Mutations in a minibinder designed against endoribonuclease YbeY

Target, YbeY from Gammaproteobacteria: MTELGVSVQRAGAGGGVPSTRLLKDWARAAWRAESRSADVVVRITGERESRRLNRDYRGKDRPTNVLSFASEPLPGIGDSHVGDLVICAPVVLREAAEQGKSPEAHWAHMVVHGMLHLQGHDHENDADAAAMEALETEILTGLGFPAPYADDETP

Starting binder, 64 residues: PKRISLTGPSLSKRYIRALAKKMRRRGVKELVFIISADDATPDMRAFMRELEREFGFVTFEIRR

Structure prediction before any mutation:
Amino acid sequence: MTELGVSVQRAGAGGGVPSTRLLKDWARAAWRAESRSADVVVRITGERESRRLNRDYRGKDRPTNVLSFASEPLPGIGDSHVGDLVICAPVVLREAAEQGKSPEAHWAHMVVHGMLHLQGHDHENDADAAAMEALETEILTGLGFPAPYADDETP
Amino acid sequence: PKRISLTGPSLSKRYIRALAKKMRRRGVKELVFIISADDATPDMRAFMRELEREFGFVTFEIRR
């Protein structure tokens, strides 16, 4: 039983948010296959809520692109909540424009990144960062997106 | 100048370097990366200096 349950919440209006199907597909692609059933919430929100959560839980009084809130697995329970991703649509869209990325590619990267964090991956040192970035690249290119950390985006 | 705010996954040294190369290819003459003070660790600041030396058109701004 390795199927990931994905619940998508939309906390506000706004164009440029991927379909629920795409968000679920990306989250499932980043699930590194465990021996248990699990579920995650992907919440799409605006700057006000993102800022509040970032301030209250990270001590940073500003919105950010993705926040990951991991939960501890409950022993002996077949299904368990892995955690929540909270993604700020205005920030993601602005970043995609600034960086010259398609919005879809940037959204996918945020979902994949957040999912790997929920599973205990991190980038606190160069070795851990390289390993996580390799996983992100593998997942995103497998979904058909450009490698996000490539030094050269030619042609 | 072109300005890019960096947070989350974008705070990767590889990602930042790739962005600098991309903006150079696009003809950007002045590029400013904006990083919050909370993210400007000593290790990241060393990288910022390295990147400014490597790319003469790049500047980092640390924002409170």

The site comprised target loop residues Lys60 to Asn65, helical residues including Glu98, Gln99, Met110, His113 and Glu133, and the region around Tyr149. The binder's first strand lay against Glu98, the following loop reached Met110 and His113, and its first helix covered Gln99 and Tyr149. Nothing here was measured: all structures and effects were predicted. Each trial mutated the baseline, the best binder up to that point.

In trial 1, the model expected binding to fall sharply with I4D/S10P. Binder Ile4 had packed on target Glu98, and binder Ser10 had hydrogen-bonded to target Gln99; the variant could not be placed reliably. A carboxylate beside Glu98 or the loss of the serine hydroxyl could have been responsible.

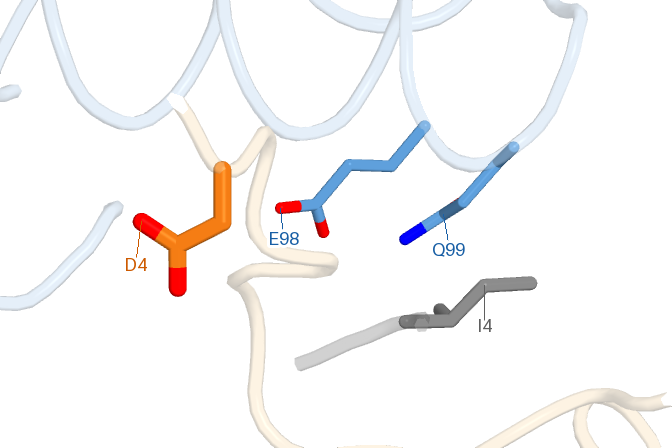
I4D near target Glu98 and Gln99, with the variant overlaid on the earlier pose (old side chain gray, new orange, target residues blue). Dashes in these pictures mark polar contacts in a single prediction; a bond that most other predictions lack is treated as absent in the text.

In trial 2, K21R appeared inconsequential for predicted binding and was not retained. In the binder's first helix, arginine kept the lysine's packing on target Asp151 but lost the salt bridge. A new bridge from binder Arg25 to target Glu153 may have compensated.

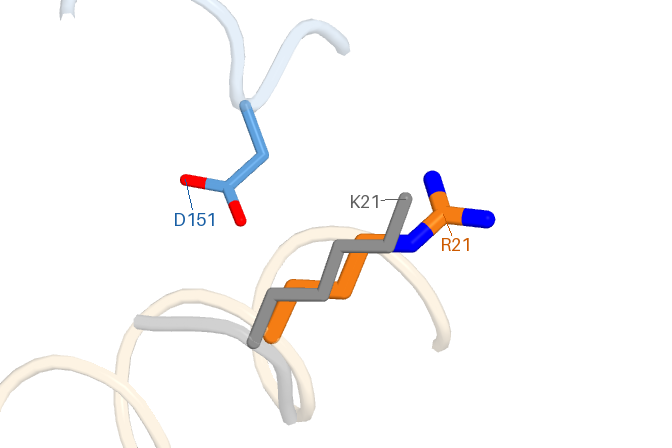
K21R beside target Asp151.

In trial 3, modelled binding improved after K2H, which entered the baseline. On the binder's first strand, histidine kept the lysine's hydrogen bond to the backbone of target Glu98 but no longer packed on that residue. Binder Pro9 gained contact with target Asn65. These changes did not clearly explain the gain.

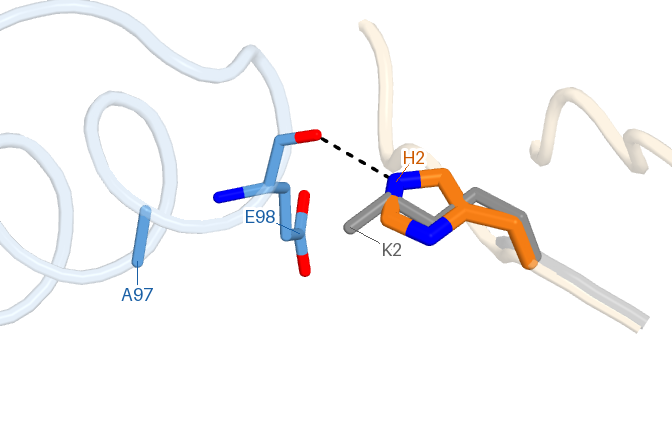
K2H with target Ala97 and Glu98.

In trial 4, predicted affinity after L19W was greatly reduced. Leu19, in the binder's first helix, had packed on target Gln99, and with tryptophan no dependable complex emerged. The indole may have been too large for the space.

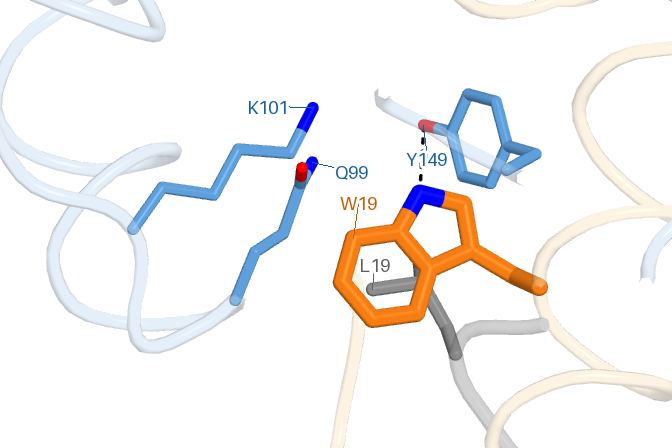
L19W with target Gln99, Lys101 and Tyr149.

In trial 5, K22R was predicted to preserve affinity, and the baseline stood. Lys22, in the binder's first helix, had hydrogen-bonded to the backbone of target Gln99 and Gly100 and packed on Gly100. Arginine kept only the Gln99 bond, while binder Ile4 gained packing on Gln99. Either long, basic side chain seemed suited to these backbone carbonyls.

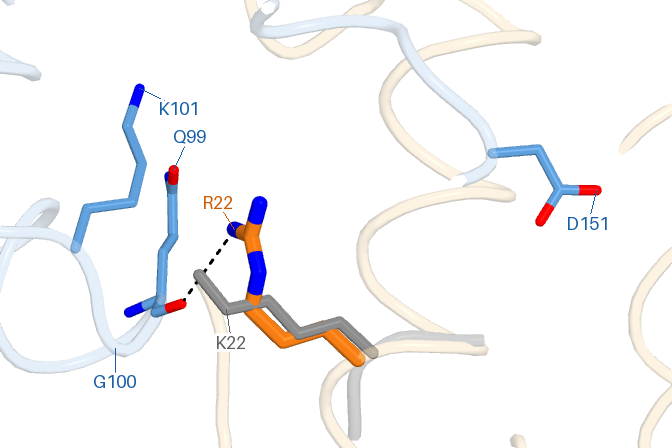
K22R with target Gln99, Gly100, Lys101 and Asp151.

In trial 6, the model expected binding to fall with S5G. The backbone hydrogen bond from this binder position to target Glu98 survived, so no lost contact accounted for the decline. Glycine's flexibility may have loosened the strand.

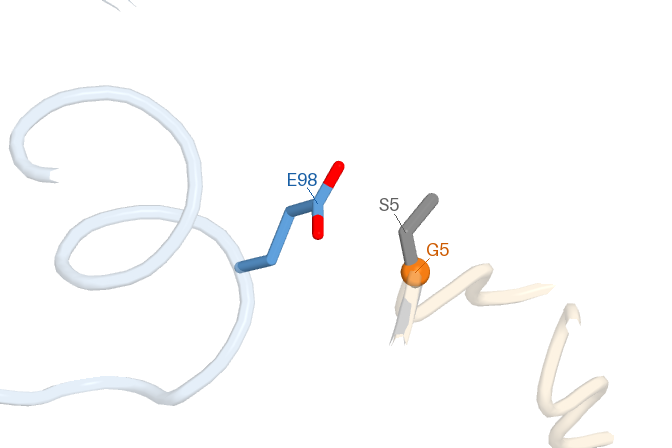
S5G beside target Glu98.

In trial 7, S5H/K22R appeared beneficial to predicted binding, and both mutations were carried forward. Binder His5 kept serine's backbone bond to target Glu98 and added a side-chain hydrogen bond and packing. Binder Arg22 again lost the Gly100 contacts but now formed a salt bridge with target Asp152. Because K22R alone had been neutral, the histidine was the likelier source of the gain, possibly in cooperation with the arginine.

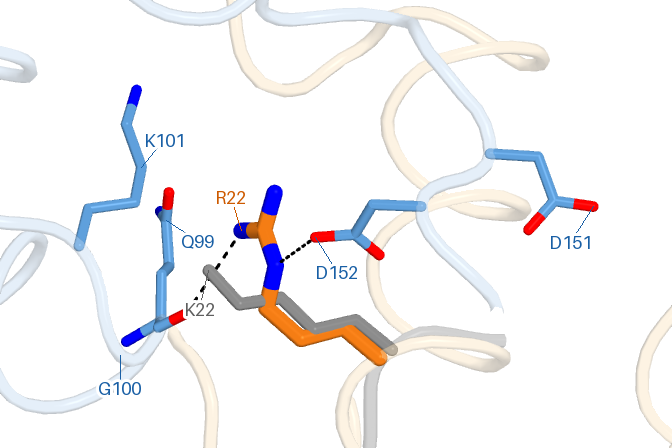
K22R with target Gln99, Gly100, Lys101, Asp151 and Asp152.

In trial 8, modelled binding deteriorated markedly after K13V/S36T. Valine, in the binder's first helix, lost the lysine's salt bridge to target Asp126 and made no stable contact. Threonine, on the second strand, kept serine's packing on target Arg62 and added a hydrogen bond. The lost charge pair was a plausible cause, but neither mutation was tested alone.

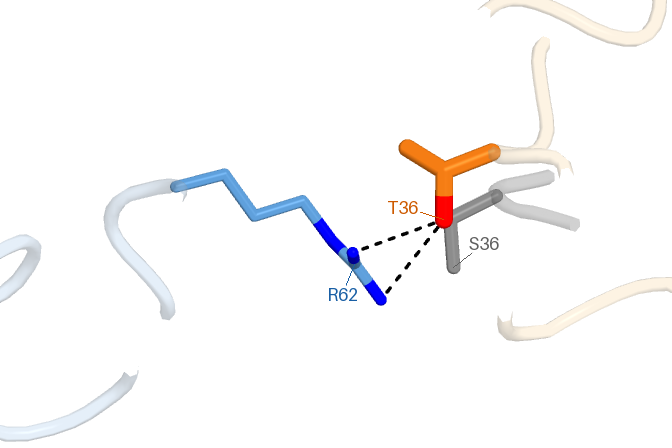
S36T beside target Arg62.

In trial 9, predicted affinity after L19Y was much lower. Tyrosine still packed on target Gln99, but binder His2 lost its bond to target Glu98, and binder Tyr15 lost its bond to target Lys101 and its packing on Pro148. Despite some new packing elsewhere, this result and L19W together suggested that an aromatic ring here disturbed the fit.

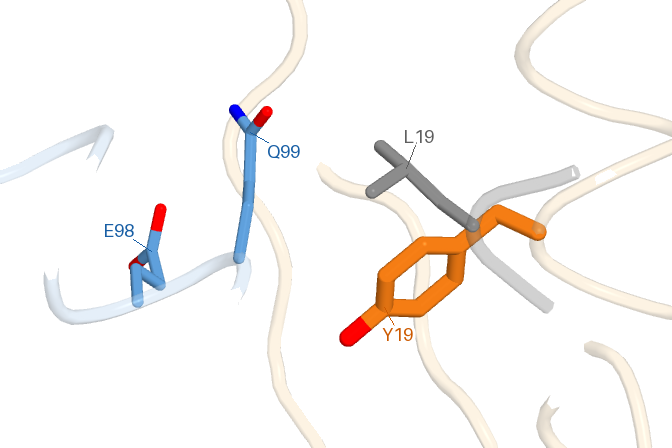
L19Y with target Glu98 and Gln99.

In trial 10, P9A was predicted to enhance affinity greatly and joined the baseline. Alanine, in the binder loop, kept proline's packing on target Met110 and His113 and replaced packing on Asn65 with a backbone hydrogen bond. Binder Gly8 gained a backbone bond to target Thr64, on which binder Thr7 now packed, and binder Lys21 paired with target Glu153. Removing the proline ring frees a backbone NH and relaxes the chain, which probably let the two loops settle together.

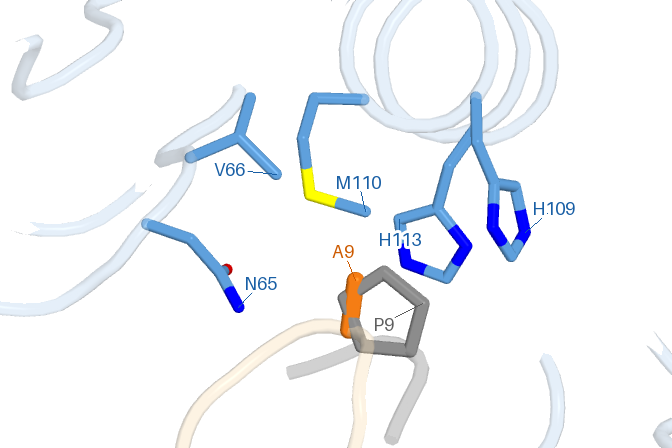
P9A with target Asn65, Val66, His109, Met110 and His113.

In trial 11, the model expected binding to fall with H5N/R22K. Binder Asn5 kept only the backbone bond to target Glu98, while Lys22 regained the contacts with target Gly100. Binder Thr7 also lost its hold on target Thr64 as the loop's hydrogen bonds rearranged. Since lysine and arginine had earlier been comparable at position 22, losing the histidine was the more probable cause.

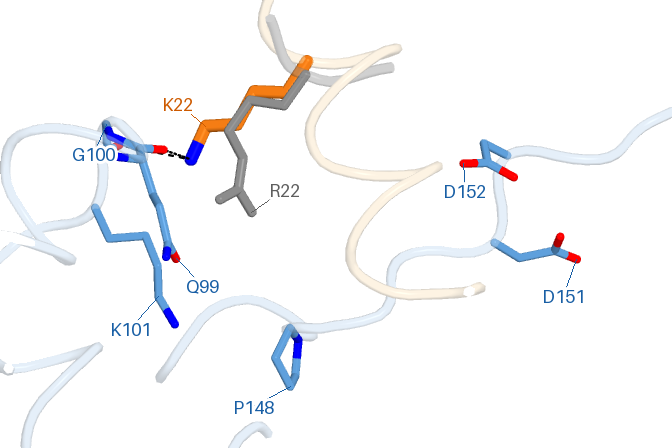
R22K with target Gln99, Gly100, Lys101, Pro148, Asp151 and Asp152.

In trial 12, R22M/D39H appeared highly detrimental to predicted binding. Binder Arg22 had bonded to the backbone of target Gln99, and Asp39, in a binder loop, had formed salt bridges with target Lys60 and Arg62. The variant had no trustworthy placement. Methionine's side chain cannot donate that bond and histidine lacks the negative charge, so either could have contributed.

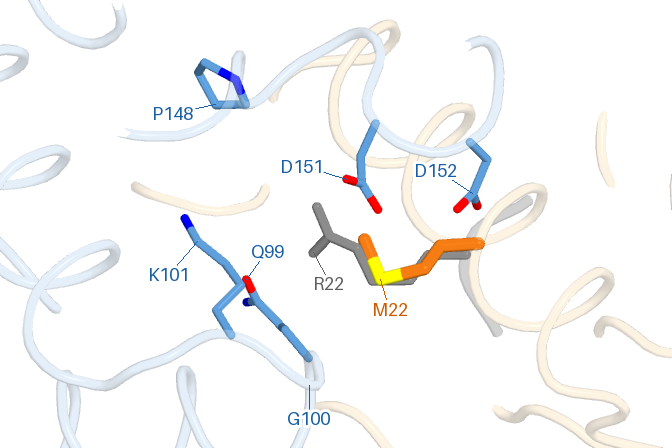
R22M, overlaid on the earlier pose, with target Gln99, Gly100, Lys101, Pro148, Asp151 and Asp152.

In trial 13, modelled binding remained comparable after S10T, which was not kept. By this stage, Ser10 in the binder loop only grazed target Asn65, Glu95 and Gln99. Threonine did likewise and also brushed His106, so its extra methyl group seemed to matter little.

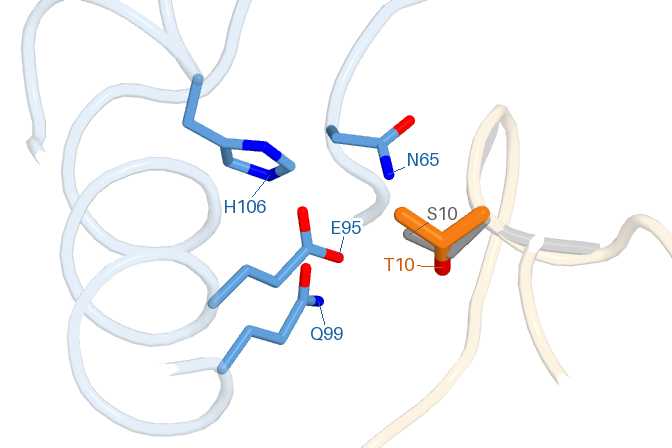
S10T with target Asn65, Glu95, Gln99 and His106.

In trial 14, predicted affinity after A9K/L19M was strongly reduced. Binder Lys9 kept alanine's contacts and added packing on target His109 and Tyr149, a hydrogen bond to Tyr149 and a salt bridge with Glu136. Binder Met19 packed on target Gln99 as leucine had, while binder Asp38 lost packing on target Lys60. The added contacts thus brought no net benefit. Confining a long, charged side chain at position 9 may have been costly, but the methionine could also have been responsible.

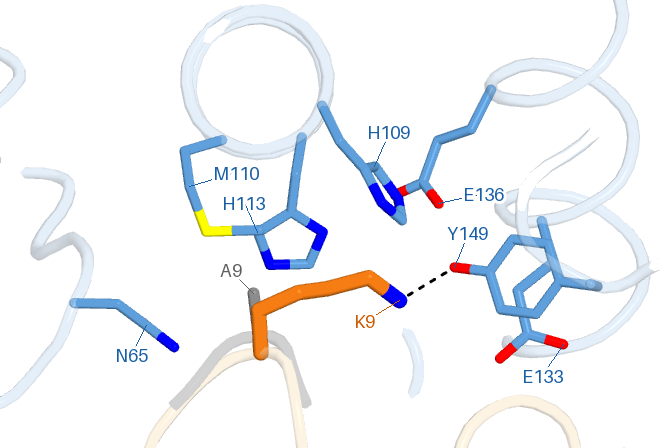
A9K with target Asn65, His109, Met110, His113, Glu133, Glu136 and Tyr149.

In trial 15, K21R was predicted to preserve affinity, and lysine was kept. The binder exchanged a salt bridge with target Glu153 for packing on Asp151. As in trial 2, this acidic stretch seemed to accept either basic residue.

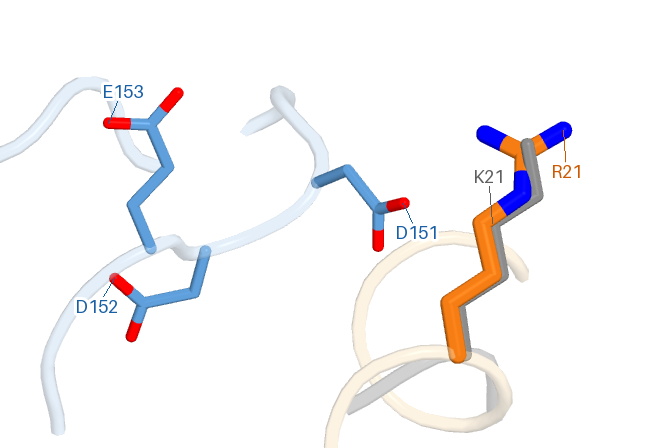
K21R with target Asp151, Asp152 and Glu153.

In trial 16, the model expected binding to fall with G8A. Binder Gly8 had made a backbone bond to target Thr64, whereas alanine only skimmed Thr64, Asn65 and Val66. Binder Thr7 lost its packing on Thr64, and binder Lys21 its bridge to target Glu153. The loop probably needed glycine's small size or backbone freedom.

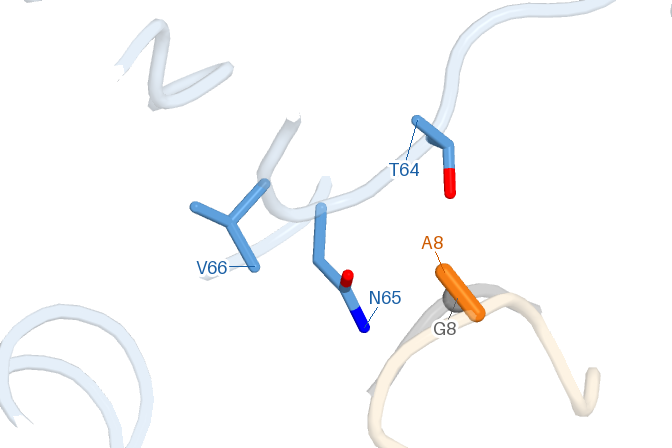
G8A with target Thr64, Asn65 and Val66.

The best design was that of trial 10, carrying K2H/S5H/P9A/K22R. It was predicted to bind far better than the starting binder, with a confidently modelled interface.

Final binder: PHRIHLTGASLSKRYIRALAKRMRRRGVKELVFIISADDATPDMRAFMRELEREFGFVTFEIRR

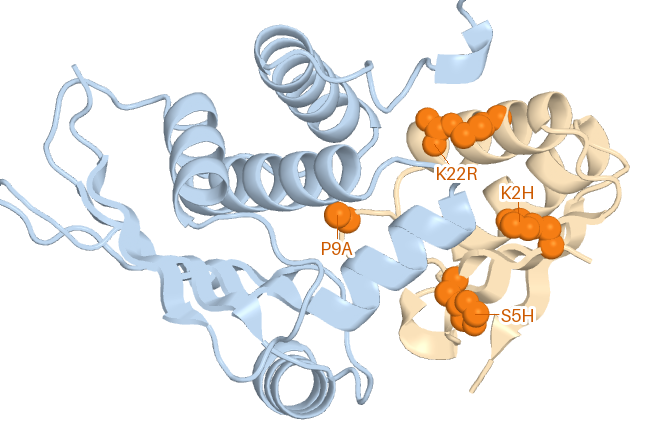
The final complex, with the target pale blue, the binder pale orange and side chains that differ from the start as orange spheres.

Against this target, the predictions favored a binder loop with Gly8 and Ala9, whose backbone bonded to target Thr64 and Asn65 while a small side chain rested on Met110 and His113. They favored binder His2 and His5 along target Glu98, and the aliphatic Leu19 on target Gln99. Binder positions 21 and 22 accepted lysine or arginine, and position 10 serine or threonine. Binder Tyr15, against target Gln99, Lys101 and Tyr149, and Arg14, paired with target Glu133, stayed in the interface but were never varied.

The predictions argued against proline at binder position 9, alanine at 8, glycine at 5 and large aromatics at 19. On the weaker evidence of double mutants, they also favored keeping the binder's Ile4, its Lys13 opposite target Asp126 and its Asp39 opposite target Lys60 and Arg62, and avoiding lysine at position 9.